# Mutating a nanobody against a VapC family toxin

The target was a VapC family toxin from a type II toxin-antitoxin system of *Prosthecobacter* sp., and the sequence used may represent one domain of it.

Target sequence: MKPYADTNFLTAFYSGGIHATQAERLIQQKATEGGGPIAVTFLTRMEVINSFQQQVYFTRNGVPGVHASPEAAMLEEALFLDDLRDGTFVHLMRIEDETLATVFEELVHRHTIKHGFRAYDSMHVASALILGCDTFWSFDTKARKLAELEGLKVN

The binder was a 121-residue nanobody, numbered here sequentially along its chain rather than by an antibody scheme.

Starting nanobody: QVQLVESGGGSVQAGGSLRLSCAASGYTDSIYVIAWFRQAPGKGDERVAVIRIISGLKNYADSVKGRFTISQDNAKNTVYLQMNSLKPEDTALYYCASLEPESEDGSELNWGQGTQVTVSS

The two are predicted to dock like this:
């Protein structure tokens, strides 16, 4: 299989929480199949880095169910960046702006009026399609729904 | 809750080997990352090696790639750092850290106290 992992999935993988074990097992299963590294787009890299600090902000502001220290957040970010530098598990991939915009706009015109998808849902699914992925990994139900409508398998 | 105890440090001559252990106790079932750090005299902390317990994924600092190997023994709740071809610049206090999930989102970070490694010329 060739999975695309959105920001939601990668954040769960790197920062823990109730989805961390499932994310780890999906990655382990992929490694057993001998597939190449998971592509991380420029947008996804920016979103994942931001998410670690957002969890600290949520913790400090009393959001239920979020427990992130600044030290844990910094380690999680460092591990993500180390993996990108190494390139065997995840690797940075660039998508041409015009290609992304074209596919994104097609998804919006097909689905958003009926289902109310957010731009980030459509950007990630467009990226998965452009990169030739057959599976879409996310714990976000809206993102998975859009992926299914476009014929991707989901976790 | 989780307690980490390092062992295996000591003095060796350059070119020698040591194996460090990071033994975890307490509520260890949820630990998903163990990382080794070192602090050399006059330097800041350096992350040396990382293992993800469930997936088995590993990562190393460039300064130790090919010389150090991280491994796990889940039956003993222990992570090892095999250090070969040691150099004087590897002299440092070595300590481990763990990440385990806290509730729905986020992680708790725990630290060990460290074990000294001294490599003489």

The site on the target combined two loops, G16–I18 and G65–S69, with neighbouring helical surfaces. These offered hydrophobic side chains (F13, L75, L79) and several acidic ones (E24, E76, D82, D83, D86). The nanobody's CDR3 lay along the loops, while CDR2 and part of the framework met the helices. Every structure and binding effect described here is a computational prediction, not a measurement.

## Trial 1: L57K, S103G, L109V

With L57K in CDR2 and S103G and L109V in CDR3, predicted binding was weaker than for the starting design. L57 had rested against target F89, S103 had hydrogen-bonded to the target backbone at G65, and L109 had covered target E71 and A72. The variant could not be placed reliably, so its contacts were unknown, and the starting design remained the running best.

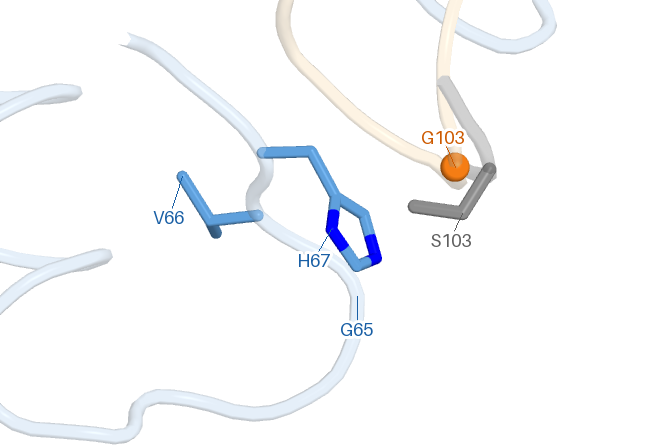
Binder mutation S103G near target G65, V66 and H67, with the old side chain in gray, the new one in orange and target residues in blue. Here and below, any dashes link polar atoms that lie close in one sampled model; the text follows the consensus of the predictions, so the two can differ.

## Trial 2: D105A

D105A, in CDR3, was predicted to stabilize the complex greatly and became the running best. Like the aspartate, the alanine made main-chain hydrogen bonds to target G65 and H67 and touched V66. Small contacts appeared elsewhere, including binder L57 against target I27. Since the hydrogen bonding needed no side chain, the carboxylate may have been a liability, costly to strip of water and lacking a charged partner.

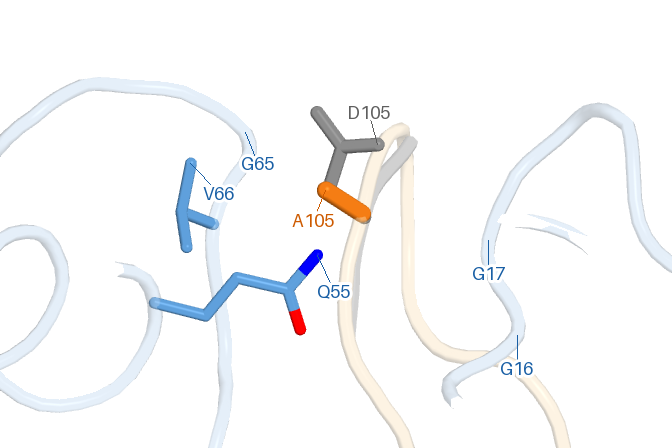
Binder mutation D105A with target G16, G17, Q55, G65 and V66.

## Trial 3: Y32F, L109V

Y32F in CDR1, together with L109V, was predicted to be beneficial, and both were carried forward. Y32 had hydrogen-bonded to the target backbone at Y14 and G16; the phenylalanine gave that up and lay against S15 and G16. V109 still covered target E71 and A72, and binder S107 gained a main-chain hydrogen bond to target S69. Slightly smaller side chains may have let the loops settle better, though neither mutation was tested alone.

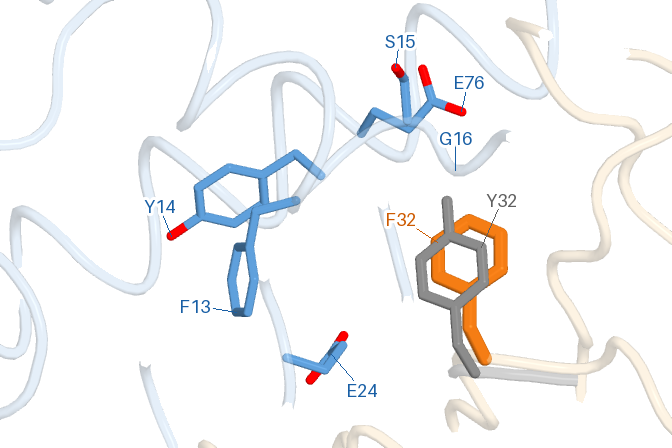
Binder mutation Y32F with target F13, Y14, S15, G16, E24 and E76.

## Trial 4: G106T

The predicted effect of G106T, in CDR3, was strongly negative. The glycine had only grazed target S15, G16, Q55, H67 and A68, and the threonine found no lasting contact. Nearby, binder E102 lost target H67, and binder S103 lost its hydrogen bond to G65. Glycine probably allowed a close fit or a backbone conformation that a side chain could not.

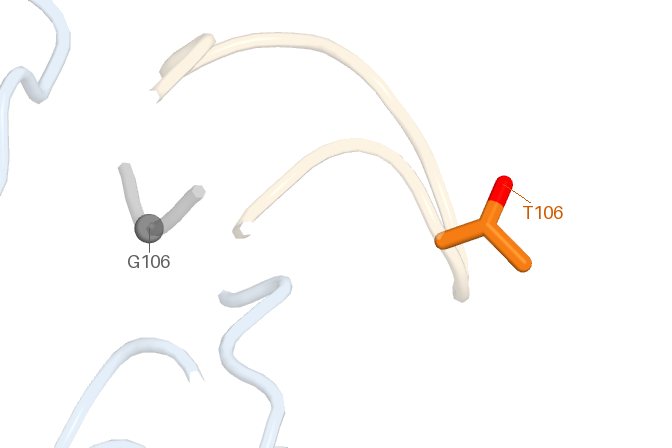
Binder mutation G106T, with the old binder laid onto the new pose and no target residue close enough to draw.

## Trial 5: L99Y

L99Y, also in CDR3, made predicted binding much weaker. The leucine had sat against target A72 and L75. The tyrosine shifted to L75 and E76, hydrogen-bonding to the E76 backbone, while binder V33 lost target L79. New framework contacts did not compensate, which suggests that the ring was too large for this patch and displaced the binder along the helix.

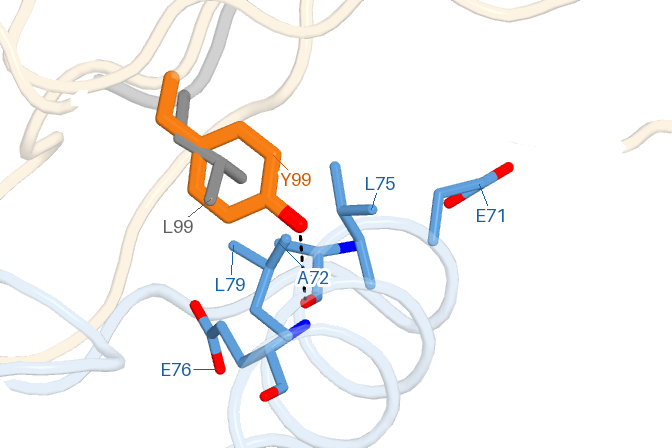
Binder mutation L99Y with target E71, A72, L75, E76 and L79.

## Trial 6: N59H, G106Y

N59H in CDR2, paired with G106Y, was predicted to be highly deleterious. N59 had hydrogen-bonded to target D83, and G106 had lain between the target loops. No trustworthy model of the complex emerged. A tyrosine in place of that glycine could plausibly explain the result, leaving the histidine's effect unknown.

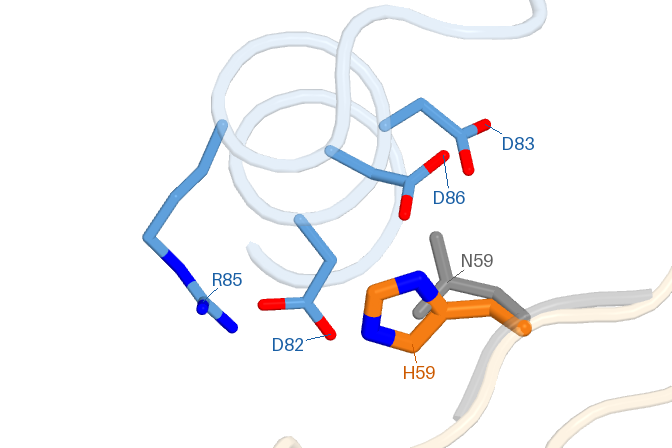
Binder mutation N59H with target D82, D83, R85 and D86.

## Trial 7: S55N, L99I

Predicted binding was far weaker with S55N in CDR2 and L99I. S55 had hydrogen-bonded to target E24 through both side chain and backbone, and L99 had contacted target A72 and L75. Although both mutations were chemically conservative, the binder's position became uncertain. Either the longer amide or isoleucine's branching near the backbone may have spoiled a close fit.

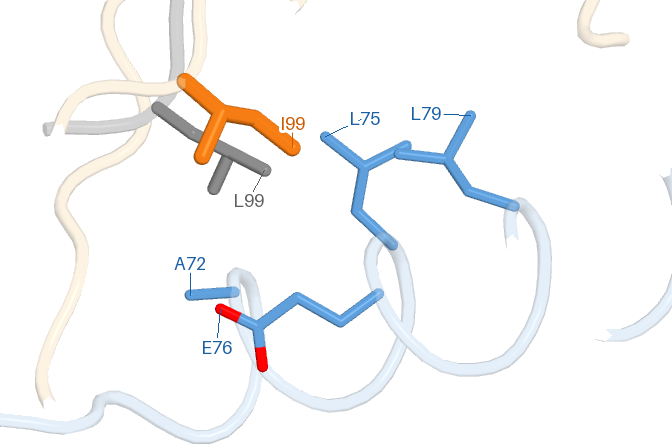
Binder mutation L99I with target A72, L75, E76 and L79.

## Trial 8: V50A, S55F, A105F

The combination of V50A, S55F and A105F was predicted to destabilize the complex severely. In CDR2, A50 scarcely reached target L79, which the valine had covered. F55 spread over target T21, E24, R25 and Q28 but lost the serine's hydrogen bonds, while F105 preserved the main-chain pairing with G65 and H67. The salt bridge from binder K65 to target D86 also disappeared. The added aromatic surface apparently could not replace these more specific interactions.

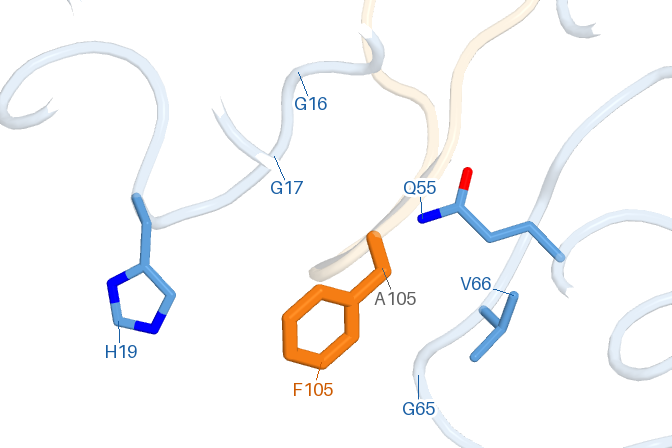
Binder mutation A105F with target G16, G17, H19, Q55, G65 and V66.

## Trial 9: R52Y, A105R, S107I

R52Y, A105R and S107I together had a large negative predicted effect. R52, in CDR2, had formed a salt bridge with target E24 and a hydrogen bond to the F13 backbone; the tyrosine still touched F13 but bonded to D83 instead. R105 lost the main-chain pairing with target G65 and H67, and I107 kept its bond to H67 but not those to S15 and S69. With CDR2 and CDR3 both disturbed, no single mutation could be blamed.

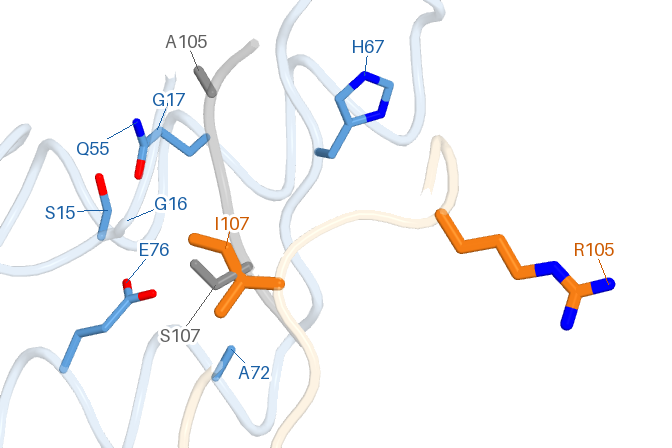
Binder mutations S107I and A105R with target S15, G16, G17, Q55, H67, A72 and E76.

## Trial 10: R52G, S55F, S107R

R52G, S55F and S107R were jointly predicted to be very deleterious. The mutations removed the side chains that bonded to target E24 and put a long, charged residue where S107 had nestled against target S15, H67 and S69. Either change could have been costly, but the modelled complex was too uncertain to interpret.

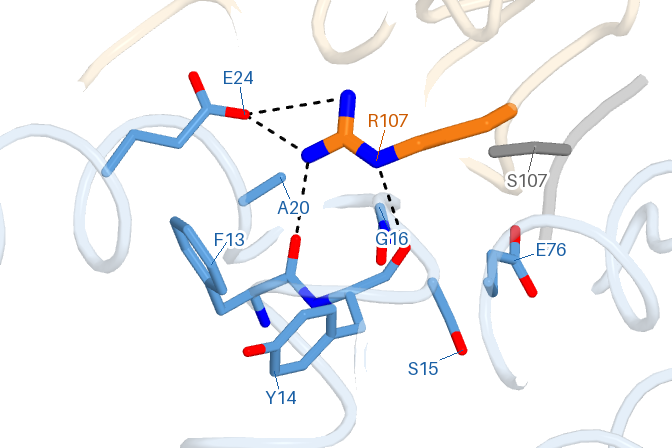
Binder mutation S107R with target F13, Y14, S15, G16, A20, E24 and E76.

## Trial 11: F32H, R52M, G106V

For F32H, R52M and G106V, predicted binding was much weaker. No dependable binding arrangement was found. Histidine offered a more polar ring where F32 had met target S15 and G16, methionine could not reproduce the arginine's salt bridge to target E24, and valine added bulk at the glycine position. Their separate costs could not be resolved.

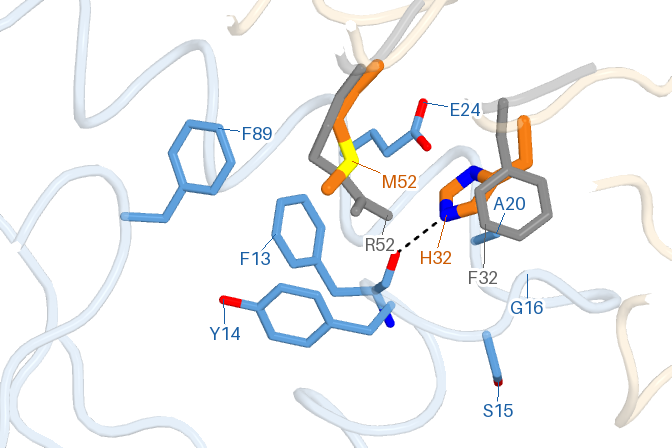
Binder mutations F32H and R52M with target F13, Y14, S15, G16, A20, E24 and F89.

## Trial 12: S103Y, E108Y

Two CDR3 mutations, S103Y and E108Y, were predicted to destabilize the complex. Y103 still touched target G65 but lost the serine's hydrogen bond and its contacts with V66 and H67. Y108 gave up the glutamate's hydrogen bond to target H67 and merely brushed S69 and A72. This loop seemed to suit polar partners better than large rings.

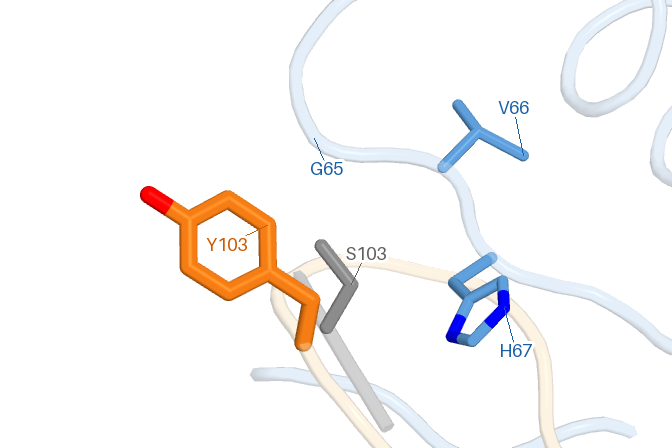
Binder mutation S103Y with target G65, V66 and H67.

## Trial 13: P101E, E102T, E108D

Predicted binding was stronger with P101E, E102T and E108D, all in CDR3, and this variant became the running best. E101 lay against target G16, whereas the proline had only skimmed G17. T102 kept the contact with target H67 and added a hydrogen bond to its backbone, and D108 bonded to target S69 in place of H67. Binder S107 also gained a hydrogen bond to target E76. Shorter polar side chains may have matched the loop better, but the gain belonged to the set.

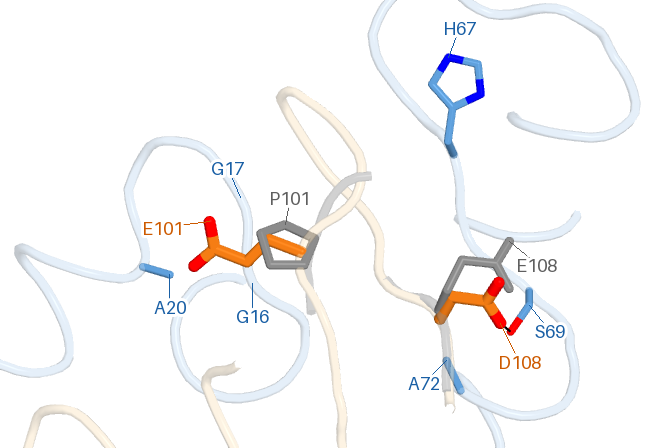
Binder mutations E108D and P101E with target G16, G17, A20, H67, S69 and A72.

## Trial 14: R52A, A105H, G106K

The predicted effect of R52A, A105H and G106K was strongly negative. Alanine removed the arginine that had engaged target F13 and E24, while the other mutations enlarged the CDR3 segment beside target G65 and H67. The binder could not be positioned with confidence, so crowding there remained only a plausible contributor.

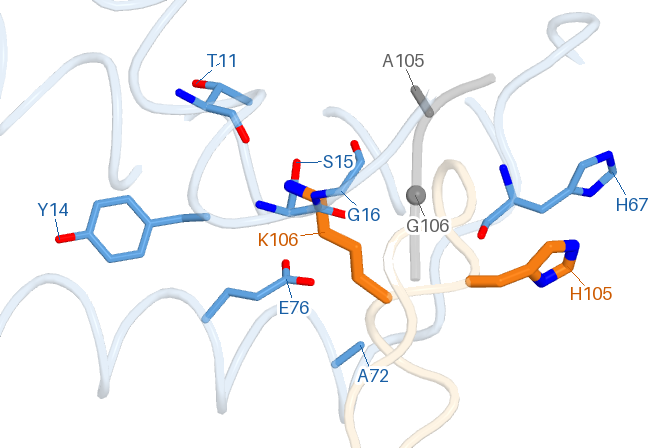
Binder mutations A105H and G106K, laid onto the earlier design's pose, with target T11, Y14, S15, G16, H67, A72 and E76.

## Trial 15: S103W, S107T

S103W with S107T was predicted to destabilize the complex substantially. The tryptophan lost the serine's hydrogen bond to target G65 and made no persistent contact of its own. T107 retained bonds to target H67 and E76 but not S69, and binder T102 lost its bond to the H67 backbone. The extra bulk probably loosened CDR3 along the target loop.

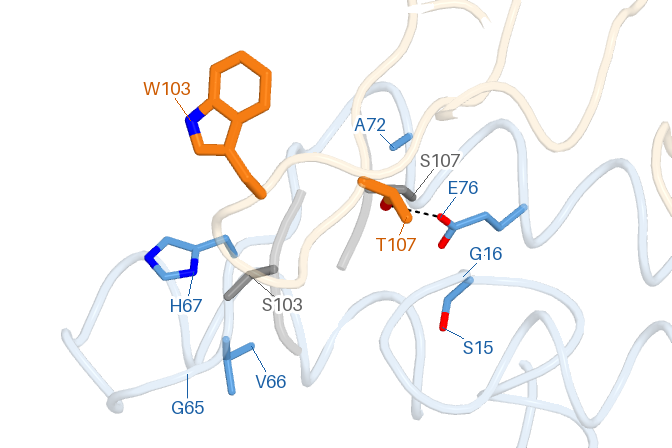
Binder mutations S107T and S103W with target S15, G16, G65, V66, H67, A72 and E76.

## Trial 16: N59D, G106H, V109T

N59D, G106H and V109T were predicted to be highly deleterious. The prediction gave no credible placement, so any explanation rested on chemistry. D59 would bring a negative charge to where the asparagine had met target D82 and D83, H106 again replaced the glycine, and T109 added a hydroxyl where valine had covered target E71 and A72.

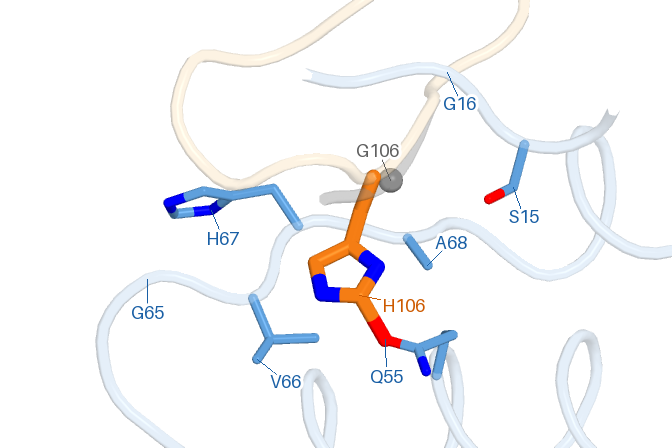
Binder mutation G106H with target S15, G16, Q55, G65, V66, H67 and A68.

## What this target wants from a binder

The best design overall came from trial 13 and carried Y32F, P101E, E102T, D105A, E108D and L109V. Its interface was modelled confidently, and its predicted binding was far stronger than that of the starting nanobody.

Final nanobody: QVQLVESGGGSVQAGGSLRLSCAASGYTDSIFVIAWFRQAPGKGDERVAVIRIISGLKNYADSVKGRFTISQDNAKNTVYLQMNSLKPEDTALYYCASLEETSEAGSDVNWGQGTQVTVSS

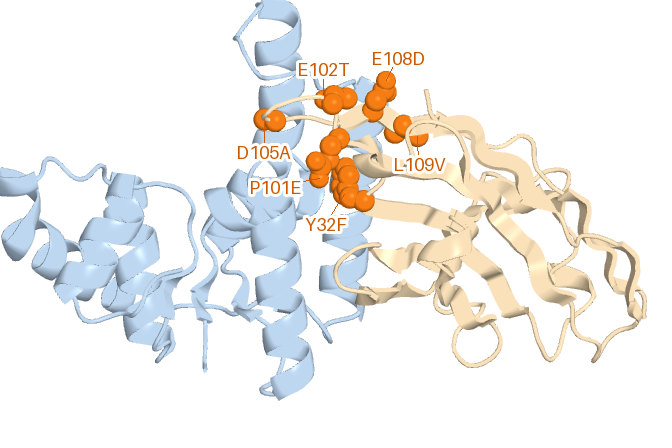
The whole final complex, with the target in pale blue, the binder in pale orange and side chains that differ from the start as orange spheres.

The predictions favored a compact CDR3 whose backbone, at binder positions 104, 105 and 107, paired with the target's G65–S69 loop. Alanine in place of aspartate at 105 was the only gain isolated to one mutation. Glycine was preferred at 106, where every variant with a replacement fared much worse, although only threonine was tested alone. Small polar residues suited 102, 103, 107 and 108, on evidence from combined mutations.

On the helices, the predictions favored modest aliphatic side chains: binder L99 against target A72 and L75, V50 against L79, and V109 against E71 and A72. The acidic residues were met by complementary partners, with binder R52 and S55 at target E24, N59 at D83, and the unmutated R47 and K65 at D82 and D86. Binder F32 provided a nonpolar ring against target S15 and G16.

The predictions argued most directly against aspartate at 105, a side chain at 106 and tyrosine at 99. Less directly, they disfavored replacing R52 or S55 and adding bulk at 103, 105 or 107.